# Reading an antibody interface with the pilus assembly protein TadE

The target, bacterial TadE: MNGLVAVAFLGFLGRLHAAGVQVANTSQSAARAASLTASSSDALVAARDAVESSTLMPRCSGTPVTEMDWQPSSTGSWQGGSVTVTVRCTVDNQSLSGVWTPGSRTISASDTQPIDRYKR

The starting antibody Fv: VH: EVQLVQSGAEVKKPGDSLKISCKGSGYEFTLSSIGWVRQKPGKGLEWMGIILPFDSVTRYSPSSLGQVSISVDKSISTAYLQWSSLKASDTAMYYCARGRVPLNPNLPYSPYKYWGQGTLVTVSS VL: QSVLTQPPSVSAAPGQKVTISCSGSNSNIGGNWVSWYQQLPETAPKLLIYEDNKRPSGIPDRFSGSKSGTSATLGITGLQTGDEADYYCGTSDDKLNTNVFGTGTKVTVL

Modelled complex:
């Protein structure tokens, strides 16, 4: 009994960690994709494409919340600013433990990427 | 710096039309959402709706749907809140606020870090 | 009927701590991030807390946020006379498909 509980708990922790890595990778990939574009309108498209191509959607029990925020440079320009992408994913506890388990938990991460001041 | 500057106070009669404005500056207008929040005299904050200036997609609260219209003019970085026929119950302070832009179609809410100064609308006979 | 319920008022002496609760449900606080706003008399609201417990830059660390189940809490330590204001929680409600604010709490510094 105690050995089975310990193995199930380690499985839960491992899957929780893997889910956290996926959420963090999604935020980083989208923020990086946006930061590499030459304009704000291209950044939005690039970030949306990165979220859509991620492996996160099947893991979440619903559609993940993904949001972008842009901090302009001191001059208000795209170059020299920064972009933050925030991701929140709700995961069923059953998916984490591997056994029938009620409830869910929310996993989130954000990543901020500088926009190259001298791009092109 | 990021600023939201709203149009001036309005005194109207029931049945009048009205369009109030919110001009954003100091940031890329299309990389944000604009929310509208009203506050009736002596009451709390009430969320009315949101627009994404990039593609003009809107979402309204249940109480605002069909009652007001939210729009943008991207060329002048300005969002609008519009009534075709005002009621006395529309008397309130109206705020615009800047939020994040959603990357997928689902969730509309964002924390609002930047707020306009408010537009007082008074509707009385 | 407000979806998010807050106490109408709280008060404490300068230097003390106050807490403000925001009670909701699984369709709002339980599944969505909570923000907190300060509204000083005759001014626009100001963001204090976002994503349940994060502070934007410029907000002192004596403001804190937490969430447990379907309830959120704003804490203010080292209460100052300048903290006299109305405070609102805010979040999304998945059932109503809308954003909602709490009923508001007036903080009085004695």
């Amino acid at each position: 009994m105690n050995g089975l509980v310990a193995v199930a708990f380690l499985g839960f922790l491992g899957r929780l960690h893997a889910a956290g890595v996926q959420v963090a990778n999604t935020s980083q990939s989208a923020a990086r994709a946006a930061s590499l574009t030459a304009s704000s309108s291209d950044a939005l498209v690039a970030a949306r494409d990165a979220v859509e191509s991620s492996t996160l959607m099947p893991r979440c029990s619903g559609t993940p919340v993904t949001e972008m925020d842009w901090q302009p440079s001191s001059t208000g320009s795209w170059q020299g600013g920064s972009v933050t992408v925030t991701v929140r994913c709700t995961v069923d506890n059953q998916s984490l433990s591997g056994v029938w388990t009620p409830g869910s938990r929310t996993i989130s991460a954000s990543d901020t990427q500088p926009i190259d001041r001298y791009k092109r | 710096e990021v600023q939201l500057v709203q149009s001036g106070a309005e005194v109207k009669k029931p049945g009048d039309s009205l369009k109030i404005s919110c001009k954003g500056s100091g940031y890329e207008f299309t990389l944000s959402s604009i929310g509208w929040v009203r506050q009736k005299p002596g009451k709390g904050l009430e969320w009315m709706g949101i627009i994404l200036p990039f593609d003009s997609v809107t979402r309204y609260s249940p109480s605002s749907l069909g009652q007001v219209s939210i729009s943008v003019d991207k060329s002048i970085s300005t969002a609008y809140l519009q009534w075709s026929s005002l009621k006395a119950s529309d008397t309130a302070m109206y705020y615009c606020a800047r939020g994040r832009v959603p990357l997928n179609p689902n969730l509309p809410y964002s924390p609002y870090k930047y707020w306009g100064q408010g537009t007082l609308v008074t509707v009385s006979s | 009927q407000s979806v998010l319920t807050q106490p109408p008022s709280v008060s404490a002496a300068p230097g003390q701590k106050v807490t403000i609760s925001c009670s909701g449900s699984n369709s709002n606080i339980g599944g969505n991030w909570v923000s907190w706003y300060q509204q000083l008399p005759e001014t626009a609201p100001k963001l204090l807390i976002y994503e349940d417990n994060k502070r934007p830059s410029g907000i002192p660390d004596r403001f804190s946020g937490s969430k447990s189940g379907t309830s959120a809490t704003l804490g203010i330590t080292g209460l100052q006379t300048g903290d006299e204001a109305d405070y609102y929680c805010g979040t999304s409600d998945d059932k109503l498909n809308t954003n909602v604010f709490g009923t508001g709490t007036k903080v009085t510094v004695l």

The site combined a helical face of TadE, including Ser40, Leu44, Ala47, Arg48 and Val51, with a strand running from Val65 to Trp70 and another bearing Val85 and Arg88. Heavy-chain CDR-H3 made backbone hydrogen bonds to the first strand and salt bridges to its Glu67 and Asp69. CDR-H1 and CDR-H2 met the helical face, while light-chain CDR-L1 reached target Arg88.

Residues are numbered sequentially along each chain, without an antibody numbering scheme. All structures here were computed, so every effect on binding is a prediction rather than a measurement.

## 1. Heavy-chain p.Leu103Phe

The modelled interaction got much weaker. Leu103 had nestled among target Ala47, Arg48, Val51, Met68 and Val85 while pairing its backbone with Thr66. The mutant could not be placed reliably, but a rigid aromatic ring was plausibly too bulky for this largely nonpolar pocket.

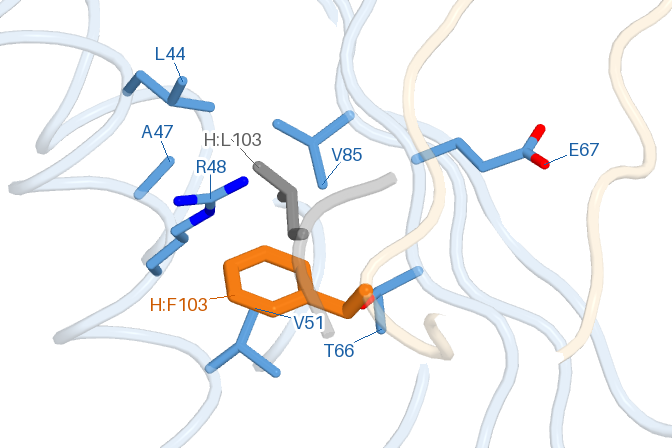
Heavy-chain p.Leu103Phe is overlaid on the parent pose, with the old side chain gray, the new one orange, and target residues including Ala47, Val51 and Val85 blue. These views use one predicted model apiece and draw its polar contacts as dashes; the discussion ignores those that don't recur across predictions.

## 2. Heavy-chain p.Phe54Leu/p.Asn106Leu/p.Tyr109Val

This mutant was predicted to impair binding severely. Phe54 had rested against target Ser41 and Leu44, Asn106 had hydrogen-bonded to target Thr63, and Tyr109 had grazed target Glu67. Leucine's side chain cannot form hydrogen bonds, but without a dependable pose, no single substitution could be blamed.

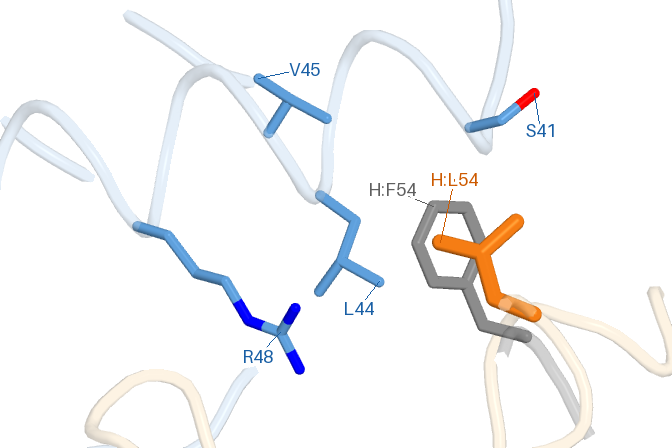
Heavy-chain p.Phe54Leu is shown beside target Ser41, Leu44, Val45 and Arg48.

## 3. Heavy-chain p.Gly26Leu/p.Asp55Ser with light-chain p.Asn32Tyr

Together these made the modelled interaction far weaker. Heavy-chain Gly26 and Asp55 had only brushed target Pro72 and Arg48, respectively, whereas light-chain Asn32 had hydrogen-bonded to target Arg88. Disrupting that bond may have mattered, though the mutant's placement was too uncertain to tell.

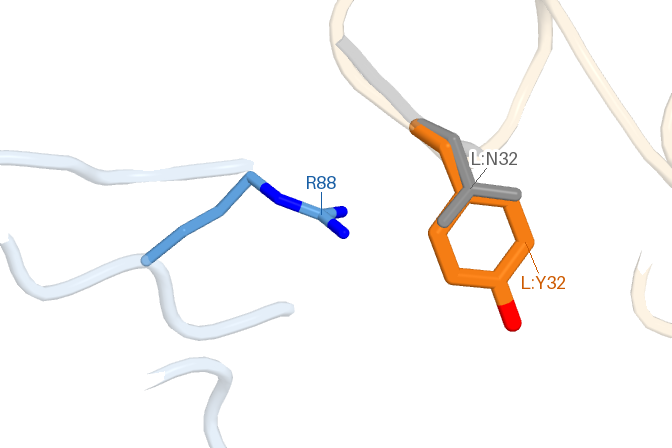
Light-chain p.Asn32Tyr is overlaid on the parent pose near target Arg88.

## 4. Heavy-chain p.Asn104Arg/p.Tyr109Asp

Predicted binding was greatly impaired, and no trustworthy pose emerged. Asn104 had hydrogen-bonded to target Thr66 and the Pro64 backbone, a close arrangement that long arginine might not reproduce. Asp109 may also have brought a repelling charge near target Glu67.

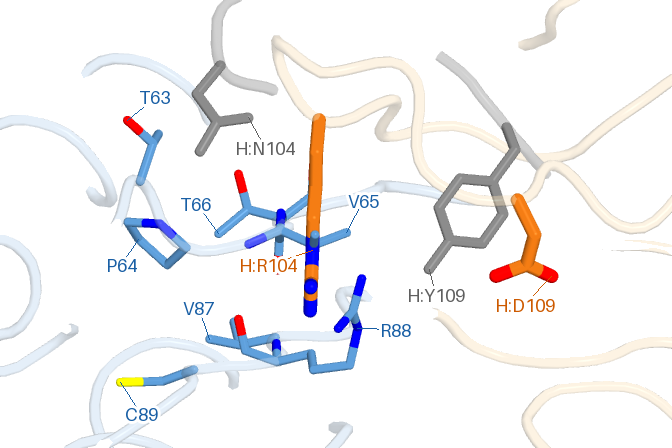
Heavy-chain p.Asn104Arg/p.Tyr109Asp is overlaid on the parent pose near target Pro64, Thr66 and Arg88.

## 5. Heavy-chain p.Leu31Tyr/p.Arg98Leu

The modelled interaction weakened sharply. Leu31 had lain against target Ser40, Leu44, Met68, Trp70 and Trp78, and Arg98 had formed a salt bridge with target Asp69. Crowding by tyrosine and loss of the charge pair were both plausible causes, but no reliable structure supported either.

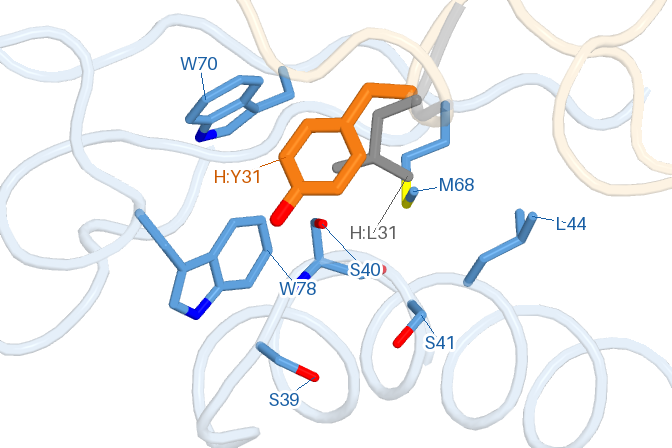
Heavy-chain p.Leu31Tyr is overlaid on the parent pose among target Leu44, Met68, Trp70 and Trp78.

## 6. Heavy-chain p.Asn104Thr

This substitution was predicted to improve binding, and the mutant replaced the starting design as the parent sequence. Thr104 kept the hydrogen bond to the target Pro64 backbone but lacked the one to Thr66, while heavy-chain Asn106 shifted its packing from target Thr63 to Val65. A compact polar side chain may have fitted better, although the contacts alone did not explain the gain.

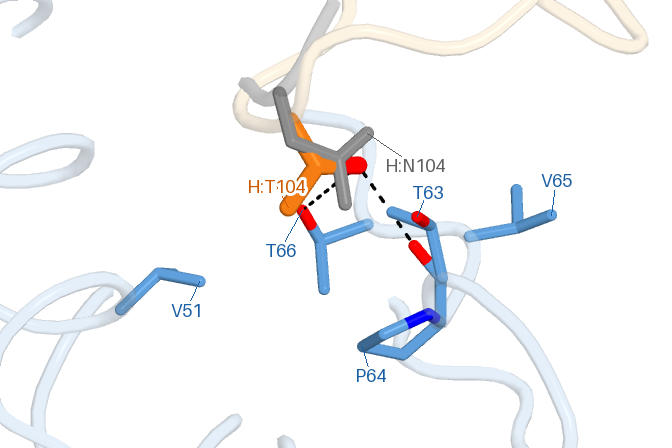
Heavy-chain p.Asn104Thr is shown with target Thr63, Pro64, Val65 and Thr66.

## 7. Heavy-chain p.Glu28Leu

The modelled interaction got weaker, so glutamate stayed. Leu28 retained contact with target Trp70 and added Trp78, but gave up the packing and hydrogen bond with Ser40. The new nonpolar contact apparently did not repay that loss.

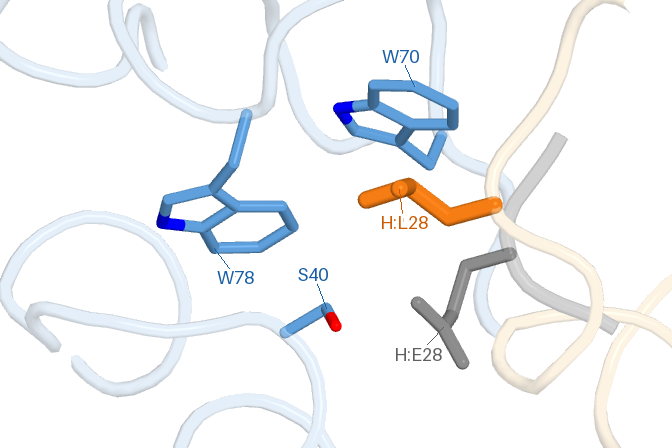
Heavy-chain p.Glu28Leu appears beside target Ser40, Trp70 and Trp78.

## 8. Heavy-chain p.Tyr27Glu with light-chain p.Gly31Ile

The modelled interaction got stronger, and both substitutions entered the parent sequence. Like tyrosine, heavy-chain Glu27 leaned on target Trp70, and it also took over the hydrogen bond to target Ser40 from its neighbour Glu28. Light-chain Ile31 lost glycine's backbone bond to target Arg88 and only skimmed Thr90. These exchanges did not reveal which substitution helped.

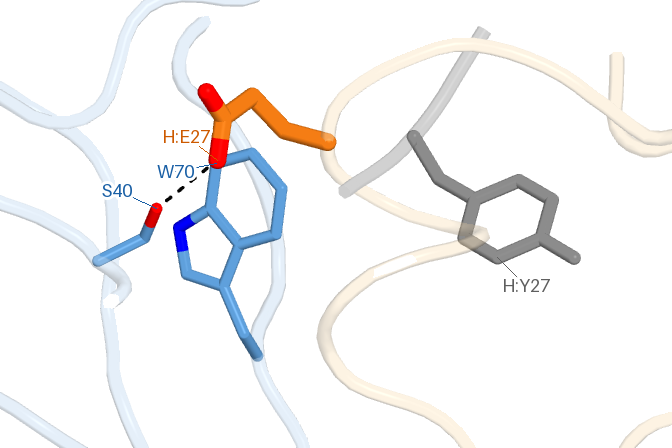
Heavy-chain p.Tyr27Glu is shown with target Ser40 and Trp70.

## 9. Heavy-chain p.Thr104Phe/p.Asn106Pro

The pair was predicted to impair binding greatly. In the current parent's model, Thr104 hydrogen-bonded to target Thr66; phenylalanine instead lay against target Arg48, Val51 and Glu52. Pro106 lost contact with target Thr63. Heavy-chain Leu103 gained a backbone bond to target Arg48 at the expense of heavy-chain Pro102, but stopped packing against Arg48 and Val51, suggesting that the loop had been partly unseated.

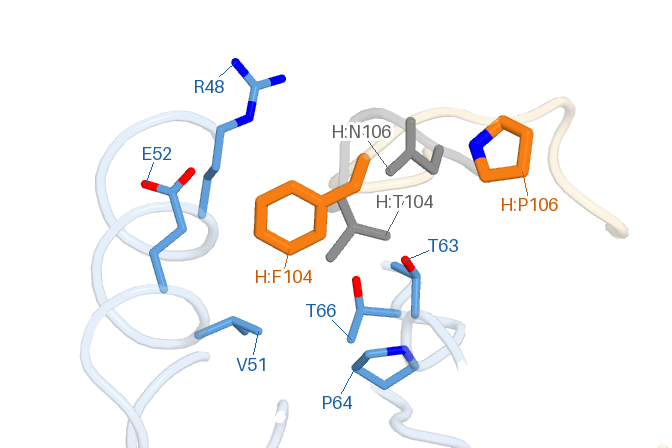
Heavy-chain p.Thr104Phe/p.Asn106Pro appears with target Arg48, Val51, Glu52, Thr63 and Thr66.

## 10. Heavy-chain p.Pro102Leu

A much weaker modelled interaction followed, with no credible placement. The Pro102 backbone had hydrogen-bonded to target Arg48. Leucine offers the same carbonyl, so the likelier cost was losing proline's restraint on loop shape.

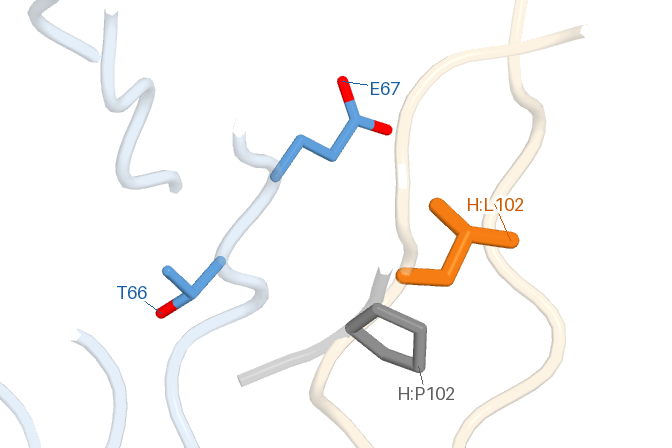
Heavy-chain p.Pro102Leu is shown near target Thr66 and Glu67.

## 11. Heavy-chain p.Glu27Leu/p.Glu28Asp/p.Arg100Tyr

This combination was predicted to impair binding. Leu27 scarcely reached target Trp70, and the hydrogen bond to target Ser40 passed to Asp28. Tyr100 preserved packing against target Glu67 and Asp69 but lost the Glu67 salt bridge, and heavy-chain Thr104 lost its bond to target Thr66. Removing a positive charge beside this acidic strand probably contributed.

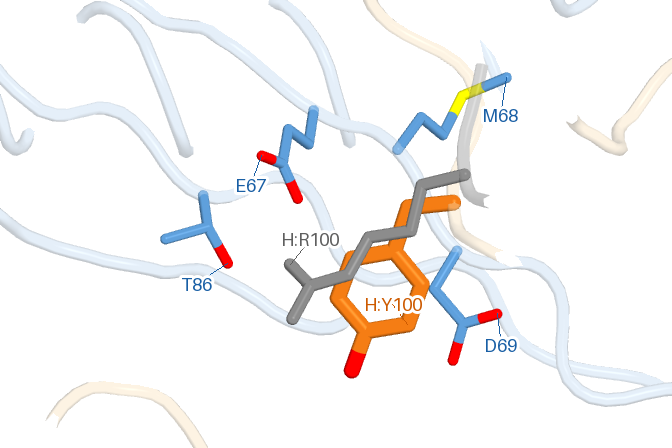
Heavy-chain p.Arg100Tyr appears beside target Glu67, Met68, Asp69 and Thr86.

## 12. Heavy-chain p.Leu31Ile/p.Val101Pro/p.Thr104Ser

The modelled interaction became far weaker, leaving the pose unresolved. Leu31 had contacted target Ser40, Leu44 and Trp70, Thr104 had bonded to target Thr66, and Val101 had paired backbones with target Met68. Proline lacks an amide hydrogen and suits strand pairing poorly, making it a reasonable but unproven suspect.

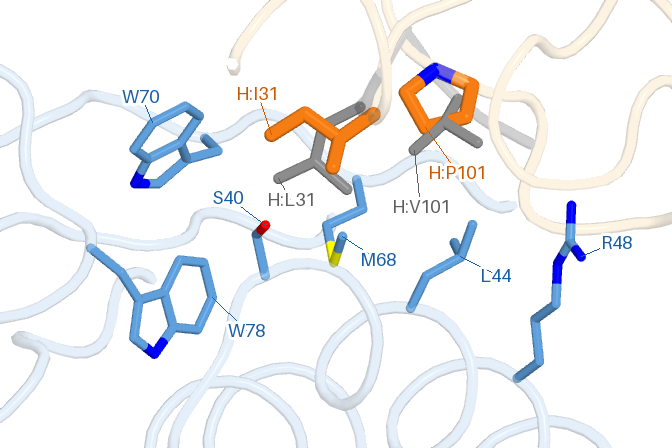
Heavy-chain p.Leu31Ile/p.Val101Pro is overlaid on the parent pose near target Leu44, Met68 and Trp70.

## 13. Heavy-chain p.Leu103His

Histidine was predicted to impair binding severely and yielded no convincing pose. Like phenylalanine, it put a flat ring where leucine had fitted among target Ala47, Val51 and Val85. Both results suggested a preference for a branched aliphatic shape, with histidine's polarity a possible further cost.

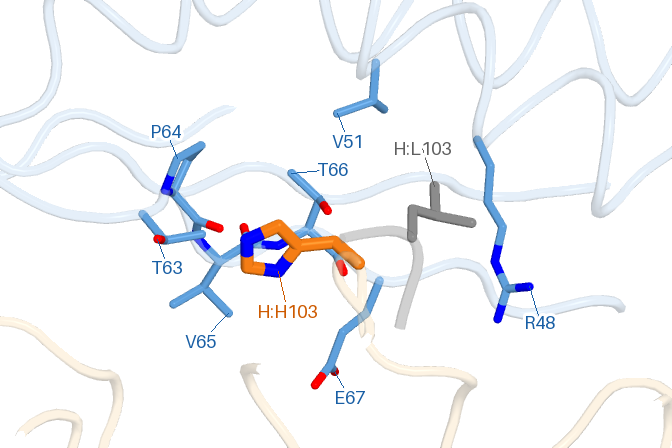
Heavy-chain p.Leu103His is overlaid on the parent pose beside target Arg48, Val51 and Thr66.

## 14. Heavy-chain p.Phe54Asn/p.Leu107Phe/p.Tyr109His

These substitutions strengthened the modelled interaction, and all joined the parent sequence. Asn54 kept contact with target Leu44 but not Ser41. His109 settled against target Val65, whereas tyrosine had merely grazed Glu67. Position 107 made no lasting contact before or after, and heavy-chain Glu27 lost its hydrogen bond to target Ser40. This mutant alone could not assign the credit.

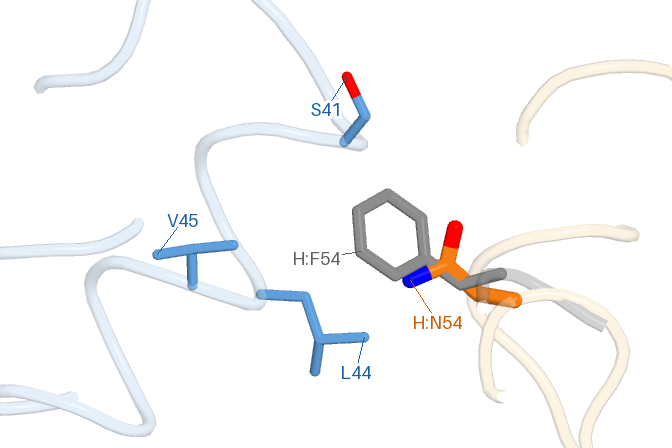
Heavy-chain p.Phe54Asn is shown with target Ser41, Leu44 and Val45.

## 15. Heavy-chain p.Leu31Ile/p.Asn54Phe

Predicted binding was essentially unchanged, and the parent sequence was retained. Ile31 added target Leu44 to leucine's contacts with Ser40 and Trp70, while Phe54 reached target Ser41 and Val45 as well as Leu44. Broader contact thus brought no evident advantage.

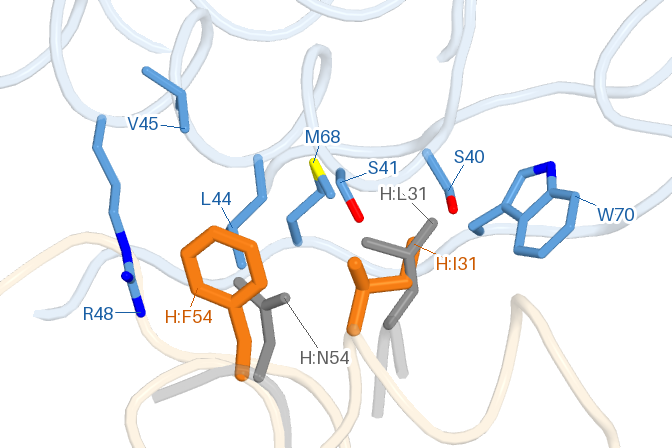
Heavy-chain p.Leu31Ile/p.Asn54Phe appears with target Ser40, Ser41, Leu44, Val45 and Trp70.

## 16. Heavy-chain p.Asn54Phe

On its own, this reversion weakened the modelled interaction, so asparagine stayed. Both side chains touched target Leu44, leaving the difference unexplained by contacts. The result implied that Asn54 had contributed in mutant 14, and that heavy-chain Ile31 may have offset phenylalanine's cost in mutant 15.

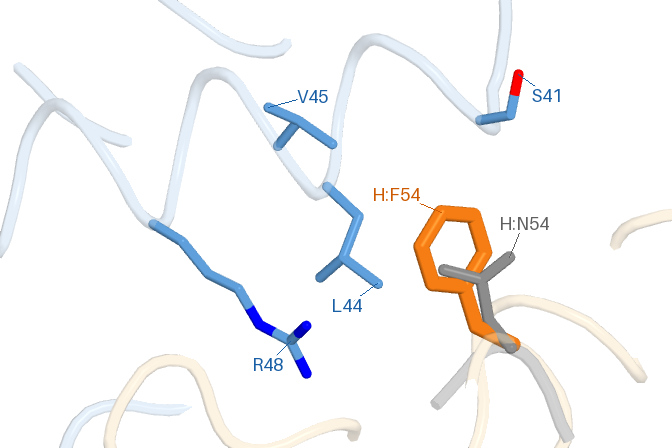
Heavy-chain p.Asn54Phe is shown beside target Ser41, Leu44, Val45 and Arg48.

## The resulting design and what TadE favors

The best design overall was mutant 14: VH: EVQLVQSGAEVKKPGDSLKISCKGSGEEFTLSSIGWVRQKPGKGLEWMGIILPNDSVTRYSPSSLGQVSISVDKSISTAYLQWSSLKASDTAMYYCARGRVPLTPNFPHSPYKYWGQGTLVTVSS VL: QSVLTQPPSVSAAPGQKVTISCSGSNSNIGINWVSWYQQLPETAPKLLIYEDNKRPSGIPDRFSGSKSGTSATLGITGLQTGDEADYYCGTSDDKLNTNVFGTGTKVTVL

It carried heavy-chain p.Tyr27Glu/p.Phe54Asn/p.Asn104Thr/p.Leu107Phe/p.Tyr109His and light-chain p.Gly31Ile. Its modelled interaction was far stronger than the starting design's, although confidence in the interface was only moderate.

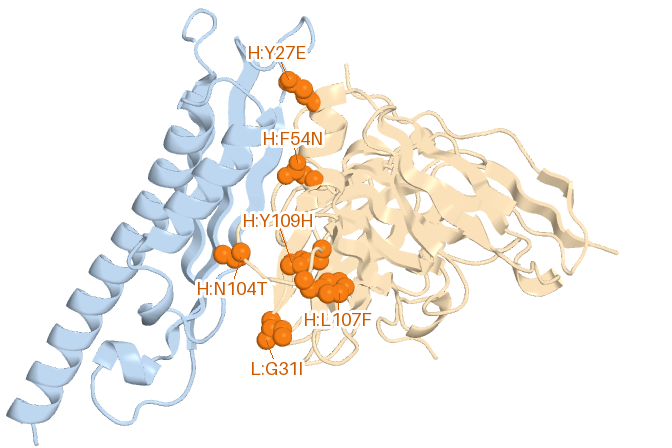
The whole final complex shows TadE in pale blue and the antibody in pale orange, with substituted side chains as orange spheres.

The predictions favored a heavy-chain CDR-H3 that paired with the target strand and filled the adjacent pocket: Val101 for backbone bonding, Pro102 probably for loop shape, and aliphatic Leu103 for packing. They also favored compact, polar Thr104 beside target Pro64 and Thr66. Keeping heavy-chain Arg98 and Arg100 opposite target Asp69 and Glu67 was supported too, though only by combined mutants.

Around this core, the preferred models had heavy-chain Glu27, Glu28 and aliphatic residue 31 against target Trp70, asparagine over phenylalanine at heavy-chain 54, and light-chain Asn32 and Trp33 against target Arg88. In the heavy chain, the predictions argued against rings at 103, leucine alone at 28 or 102 and, less directly, proline at 101 or bulky side chains at 104.